# Nanobody design against an HTH merR-type domain-containing protein

The target was an HTH merR-type domain-containing protein from unclassified Chloroflexota.

Target sequence: MAANYRKRDSLPARMLTVSEVAEVLHVHPNTVRAWSRSGLLKAYRVGYRQDRRFKLQDINEFLISKQM

Starting nanobody, numbered sequentially along the chain: QVQLVESGGGLVQAGGSLRLSCAASGNLSIVGEVGWYRQTPGSQRELVATILINLRRPAGNTNYVDSVKGRFTISGDNAKNTVYLQMSSLKPEDTAVYYCNLEQPSSSGGGLSSYWGQGTQVTVSS

Predicted structure:
């Protein structure tokens, strides 16, 4: 897809792994997986292995909503 | 609106050390990513190091480009809203303007907002 090179209002989203989310939130990776399975923290499945990935935006909203 | 102010640059002999600071102020999100970048005239800015920030927890996933691994250390101090780049074993090729960047969730559009400081010059003499 040809992009309009004159304007870019957002950067490509960096995605975090389960391990990175667990470390930044100071929780066990299994807690992150449980939040993903229950829908409390939105996760994206990527690649052949369907690894979980997380966006900073969703983590930030999760923290706001859960008062963590 | 976020402001970033870099400091700590200067002139140093090869083999020396400098510590750069990136002080952030304004409407900071709970999580974000800070990166140090550097640029020489005629080249694009290149990434040096990154750290993941959580204002509620002292933690960071760090990453470094190969050319600085073992010589540079990125760290954060949430009490001061400041990220540091400790540079050791400096080489003439480290000479550049160093910029800090913050990417954090945008309140508009669902993407990330990116903020840059004005840069600080590092000059490593042989």
């Amino acid at each position: 897809m040809a992009a309009n090179y004159r304007k870019r209002d957002s950067l490509p989203a960096r995605m975090l792994t389960v391990s990175e989310v667990a470390e930044v939130l100071h929780v066990h990776p299994n807690t992150v997986r449980a939040w993903s399975r229950s829908g409390l923290l939105k996760a994206y499945r990527v690649g052949y292995r369907q690894d979980r990935r997380f966006k900073l935006q969703d983590i930030n909203e999760f923290l706001i909503s859960k008062q963590m | 609106q976020v402001q970033l102010v870099e400091s700590g640059g200067g002139l140093v002999q090869a083999g020396g050390s400098l510590r750069l600071s990136c002080a952030a102020s304004g409407n900071l999100s709970i999580v974000g990513e800070v990166g140090w970048y550097r640029q020489t005239p005629g080249s694009q800015r290149e990434l040096v190091a990154t750290i993941l920030i959580n204002l509620r927890r002292p933690a960071g996933n760090t990453n470094y480009v190969d050319s600085v691994k073992g010589r540079f250390t990125i760290s954060g101090d949430n009490a001061k809203n400041t990220v540091y780049l400790q540079m050791s074993s400096l080489k003439p090729e480290d000479t550049a303007v160093y910029y800090c960047n913050l990417e954090q969730p945008s309140s508009s559009g669902g993407g990330l907002s990116s903020y840059w400081g004005q840069g600080t010059q590092v000059t490593v003499s042989s």

Every structure and effect on binding described here was predicted by a model, not measured.

## L52I, G111L and L112F

The first candidate changed binder L52 in CDR2, which rested against target L16, and two CDR3 residues: G111, which grazed target Q57, and L112, which lay against target L56 and Q57. The combination was computed to be strongly unfavorable, and the starting design remained the parent sequence. No reliable binding arrangement emerged. Altered branching at 52 or added bulk in CDR3 may have spoiled the fit, but the effects could not be separated.

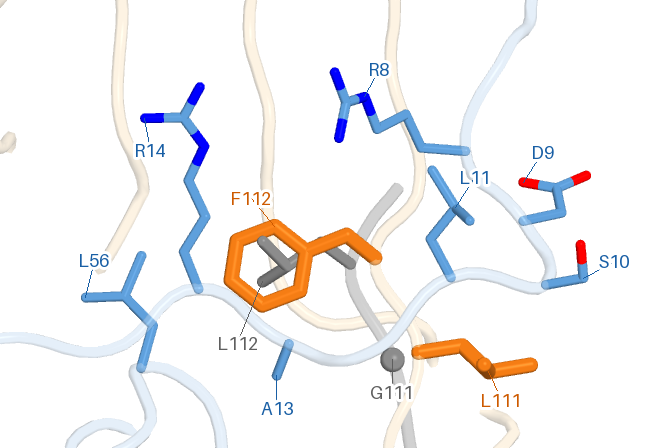
Binder L112F and G111L near target L11, A13, R14 and L56, with old side chains in gray, new ones in orange and target residues in blue. These views use one predicted model apiece and draw its polar contacts as dashes; the text follows the consensus of the predictions, so the two can differ.

## L112T

This mutation put a small, polar threonine in place of the binder leucine that touched target L56 and Q57. It was computed to be roughly neutral and was not kept. The nanobody shifted, T112 settled against target A13, and the backbone of binder G111 formed a hydrogen bond to target Q57. The new contacts may have offset the old ones, suggesting that leucine was not essential here.

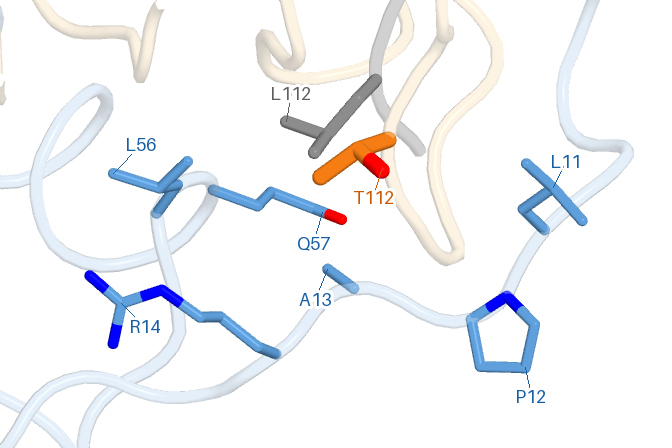
Binder L112T with target A13, R14, L56 and Q57.

## P58N

Binder P58 in CDR2 sat against target H26. Replacing it with asparagine made little computed difference, so the parent sequence kept its proline. N58 only brushed the histidine, which implied that close side-chain packing at this spot contributed little.

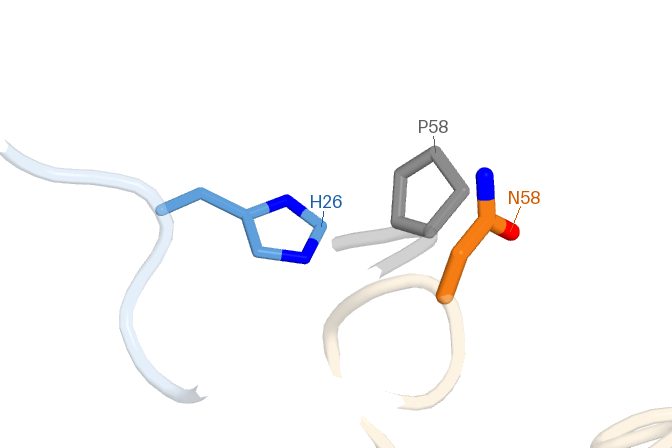
Binder P58N beside target H26.

## S29Y, N54K, R57L and G110N

In CDR2, binder N54 was hydrogen-bonded to the backbone of target V24, and binder R57 leaned on target H26. Binder S29 in CDR1 and G110 in CDR3 made only marginal contact, with target N60 and Q57 respectively. Mutating all four was computed to be highly unfavorable, and the candidate was dropped. The model could not place it on the target with confidence. A long, charged lysine would probably struggle to reproduce the hydrogen bond of N54, although any of the other mutations could have contributed.

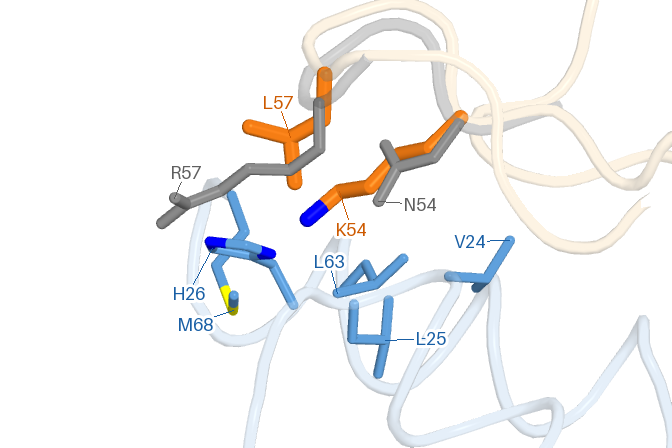
Binder N54K and R57L near target V24, L25, H26, L63 and M68.

## R56I

Binder R56 in CDR2 reached the target's C-terminal end, hydrogen-bonding to the backbone of L63 and M68 and lying against M68. Isoleucine here was computed to be unfavorable, and arginine was retained. In the shifted complex, I56 just reached target Q67, while binder R57 gained a backbone hydrogen bond to target H26. That gain apparently did not make up for losing a long side chain able to donate hydrogen bonds.

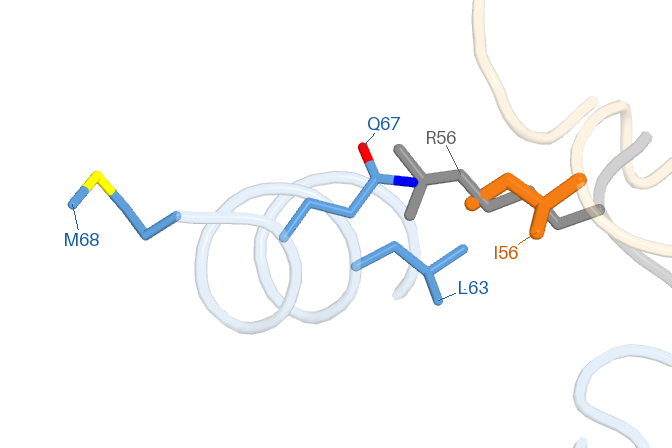
Binder R56I with target L63, Q67 and M68.

## R57P

The next candidate placed proline at binder position 57, where arginine had contacted target H26. The computed effect was strongly unfavorable, leaving the parent sequence as it was. No dependable complex was predicted. Proline restricts backbone angles and lacks an amide hydrogen, so it may have disrupted the shape in which CDR2 met the target.

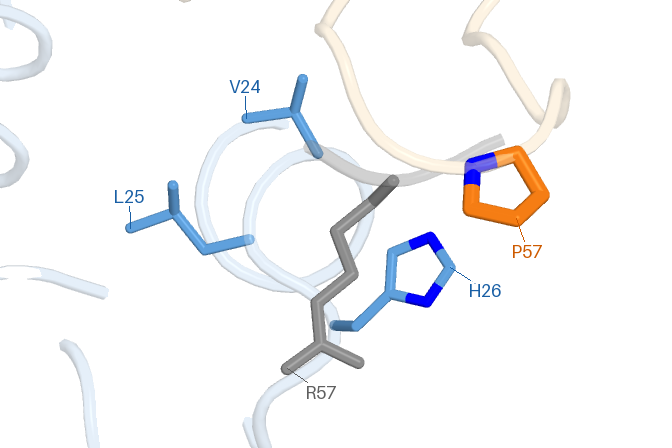
Binder R57P, overlaid on the parent's pose, near target V24, L25 and H26.

## G110P

Proline was also tried in CDR3, at binder G110, which skimmed target Q57. This mutation was computed to be essentially neutral and was not carried forward. P110 stayed at the fringe of the interface, and neighboring G111 gained a backbone hydrogen bond to target Q57. This part of the loop seemed to tolerate stiffening without benefiting from it.

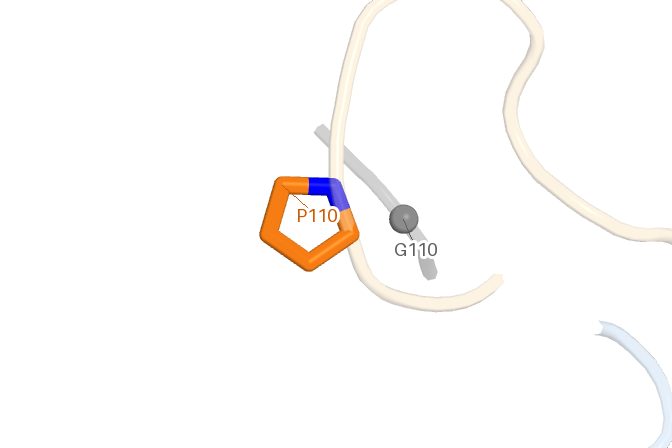
Binder G110P, with no target residue close enough to be drawn.

## R56V

Valine replaced the binder arginine that held the backbone of target L63 and M68. The candidate was computed to be very unfavorable, more so than R56I, and was set aside. It had no convincing placement on the target. Valine and isoleucine are both β-branched and lack side-chain hydrogen-bond donors, so both results pointed to a need for reach and polarity, though β-branching might also have strained the loop.

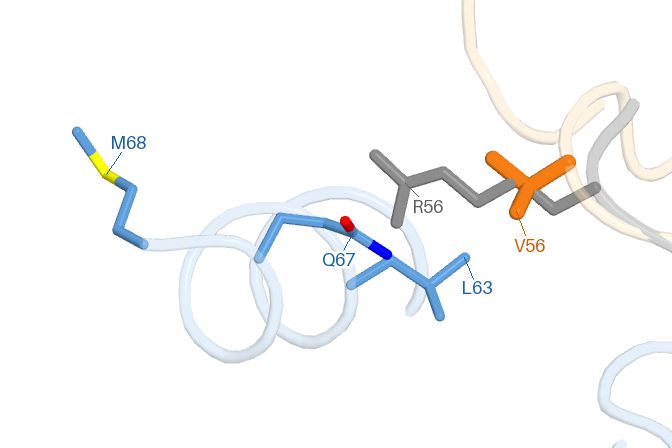
Binder R56V with target L63, Q67 and M68.

## I30T, V31R, I53T and L112F

In CDR1, binder I30 and V31 both made backbone hydrogen bonds to target N60. I30 also touched target L63, and V31 nestled against target L56, I59 and N60. Binder I53 lightly met target V24, while L112 contacted target L56 and Q57. Together, the four mutations were computed to be strongly unfavorable, and none was kept. The model found no trustworthy arrangement. Forcing a charged arginine into the largely hydrophobic site of V31 was a plausible cause. L112F had now appeared in two unfavorable candidates, but never alone, so its role was unresolved.

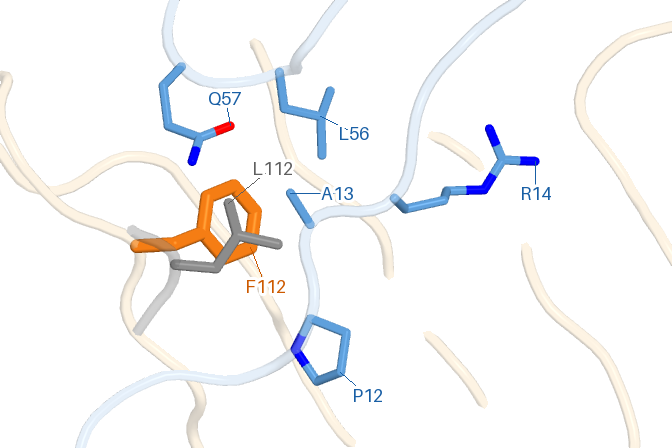
Binder L112F, overlaid on the parent's pose, near target A13, R14, L56 and Q57.

## S29P, R57A and S113A

Binder S29 grazed target N60, binder R57 rested on target H26, and binder S113 in CDR3 had no consistent contact. This set was computed to be favorable and became the parent sequence.

P29 remained peripheral, A113 stayed clear of the target, and A57 still touched H26. The nanobody shifted so that its V31 and L52 both met target V24. V31 gave up its packing against target L56 and N60 but kept its backbone hydrogen bond, and binder P105 lost contact with target N60. Better hydrophobic coverage of V24 may explain the gain, though no single mutation could be credited. Since alanine was accommodated at 57, the earlier R57P result more likely reflected proline's backbone constraints than the loss of arginine.

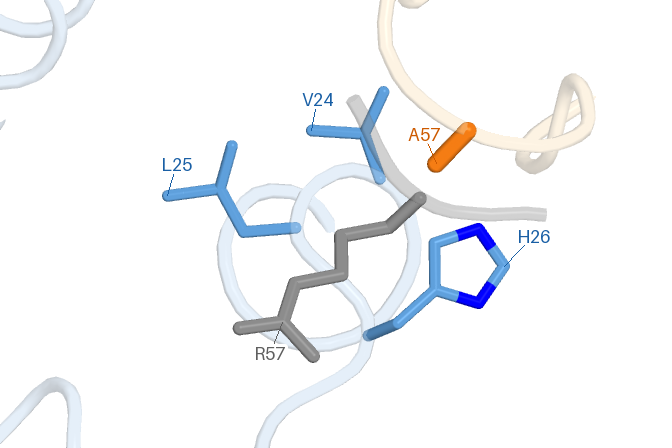
Binder R57A with target V24, L25 and H26.

## V31H

In the new parent sequence, binder V31 sat against target V24 and hydrogen-bonded through its backbone to target N60. Histidine in its place was computed to be highly unfavorable, so valine stayed. The predicted complex was too uncertain to yield contacts. A larger, polar ring probably fitted poorly among the target's aliphatic side chains, a reading also consistent with the candidate containing V31R.

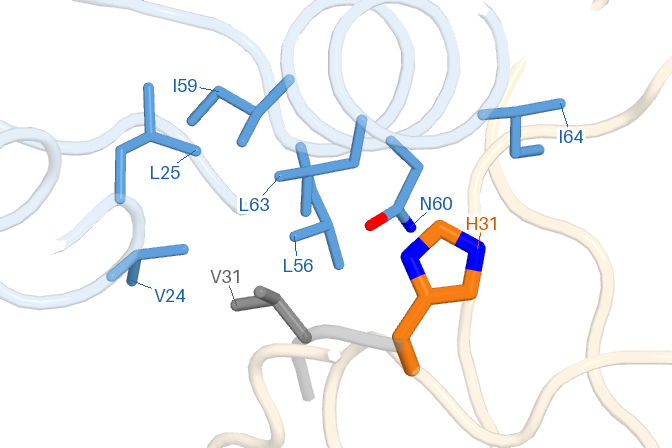
Binder V31H among target V24, L25, L56, I59, N60 and L63.

## L55R, E103I, S114T and Y115N

Binder E103 in CDR3 made slight contact with target L56, whereas L55 in CDR2 and S114 and Y115 in CDR3 had no persistent target partner. The combined change was computed to be favorable, and all four mutations entered the parent sequence. I103 likewise only brushed target L56, and the other three remained unengaged. The pose moved, and binder P105 lost its contact with target Q57. These contacts did not explain the improvement.

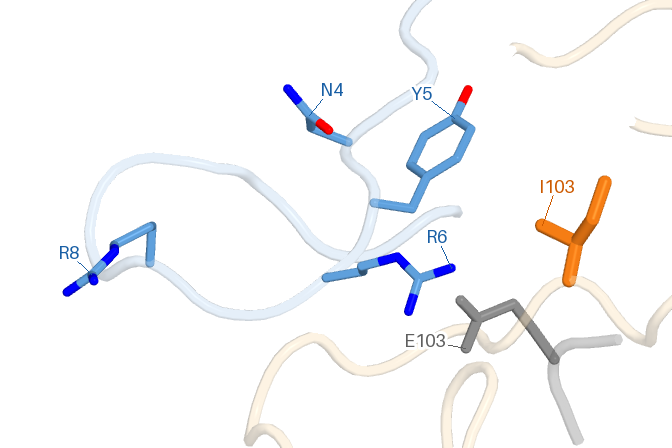
Binder E103I with target N4, Y5, R6 and R8.

## E33H, P105W, S107D and G109E

Binder E33 in CDR1 lay against target R14 and formed a salt bridge with it. In CDR3, P105 now grazed target A13, and S107 and G109 had no steady contacts. A strongly unfavorable effect was computed for this candidate, and the parent sequence was unchanged. No credible binding mode was found. Histidine would be a poor substitute for a carboxylate facing arginine, but the bulky tryptophan or the new acidic residues could also have been responsible.

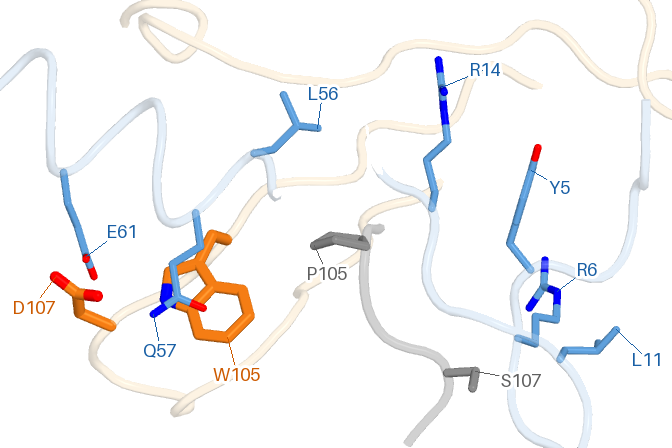
Binder P105W and S107D, overlaid on the parent's pose, near target R6, L11, R14, L56 and Q57.

## G32Y

Binder G32 lay between the contacting residues V31 and E33 but had no regular contact of its own. Tyrosine here was computed to be favorable and was carried forward. Y32 did not engage the target either, yet the nanobody shifted and its I103 came to rest against target R14. The benefit was presumably indirect, with tyrosine perhaps steadying CDR1 or repositioning the adjacent CDR3.

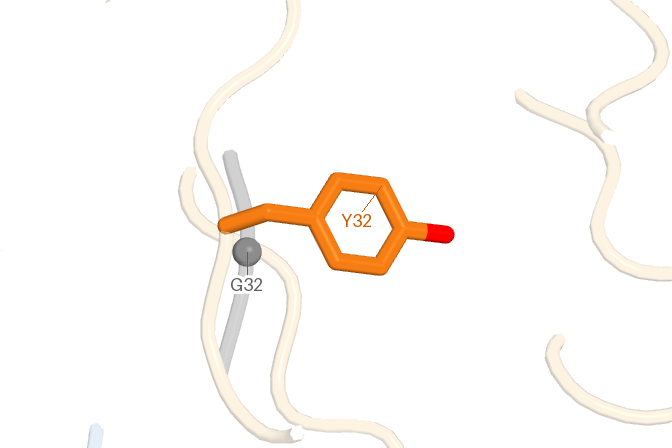
Binder G32Y, with no target residue near enough to be shown.

## P29L

Binder P29 sat at the edge of the interface, just touching target N60. With leucine there, the computed outcome was about the same, and proline was retained. The pose shifted and L29 made fuller contact with N60, but a hydrophobic side chain against this polar residue apparently added little.

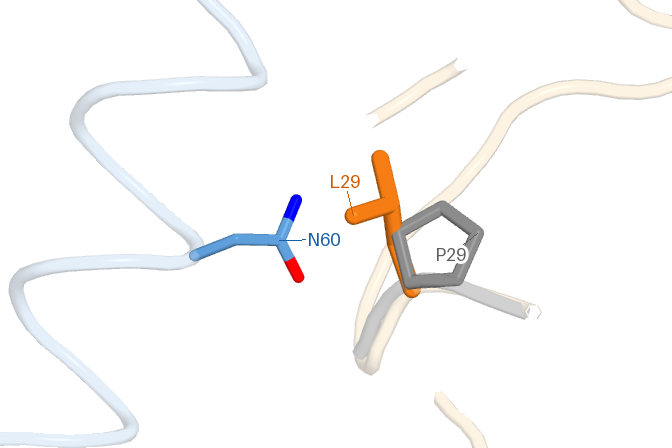
Binder P29L beside target N60, with the old binder overlaid on the new pose.

## L52F, N54Y and Q104D

Binder L52 covered target L16 and V24, binder N54 hydrogen-bonded to the backbone of target V24, and binder Q104 in CDR3 skimmed target R14. This candidate was computed to be strongly unfavorable and was not adopted.

In a shifted pose, F52 reached target L16, V24 and L56, Y54 lay against target V24, L25 and L63, and D104 stayed marginal to target R14. Packing was also gained between binder I30 and target I64, binder N61 and target V24, and binder P105 and target L56. However, the hydrogen bond from position 54 disappeared, as did the one from binder framework residue N61 to target E23. The larger rings may have displaced these polar anchors, and the extra packing did not appear to compensate.

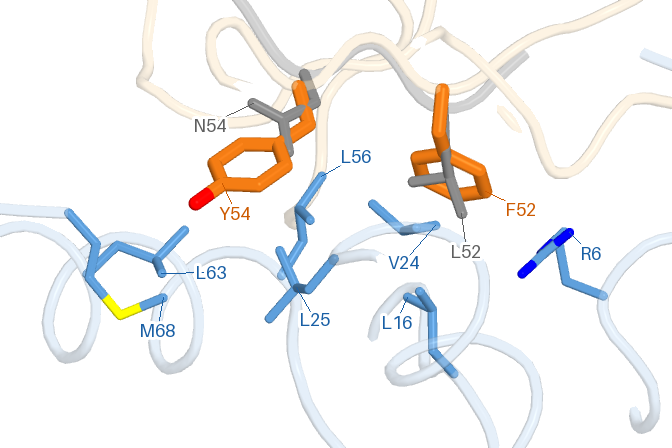
Binder L52F and N54Y with target L16, V24, L25, L56 and L63.

## The resulting design

The best design was the G32Y candidate, which also carried S29P, L55R, R57A, E103I, S113A, S114T and Y115N. It was computed to be far more favorable than the start, with a confidently predicted interface.

Final sequence: QVQLVESGGGLVQAGGSLRLSCAASGNLPIVYEVGWYRQTPGSQRELVATILINRRAPAGNTNYVDSVKGRFTISGDNAKNTVYLQMSSLKPEDTAVYYCNLIQPSSSGGGLATNWGQGTQVTVSS

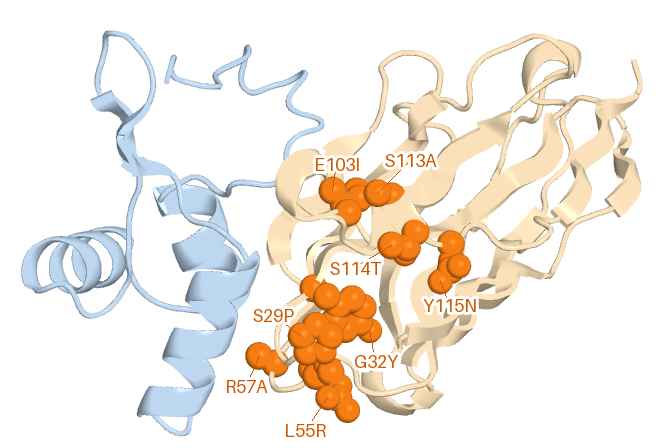
The whole final complex, with the target in pale blue, the binder in pale orange and side chains that differ from the start as orange spheres.

## What the predictions favored for this target

The predictions favored compact aliphatic side chains on the target's hydrophobic surface: binder I30 on target L63, V31 on target V24, and L52 on target L16 and V24. Polar contacts surrounded this patch. The backbone of binder I30 and V31 bonded to target N60, binder N54 to the backbone of target V24, and binder N61 to target E23 while also touching E20. The backbone of binder P58 bonded to target H26, although its side chain seemed replaceable. Target R14 was paired with an acid, binder E33, and flanked by binder I103.

The clearest things to avoid, each tested alone, were histidine at binder position 31, proline at 57, and isoleucine or valine at 56. Arginine at 56 was preferred in the starting pose, though it was not among the main final contacts. Enlarging 52 and 54, or replacing N54 or E33, looked risky but was tested only in combinations. The predicted gains came from leaving the central contacts in place and changing residues around them, while additional packing alone did not ensure a better result.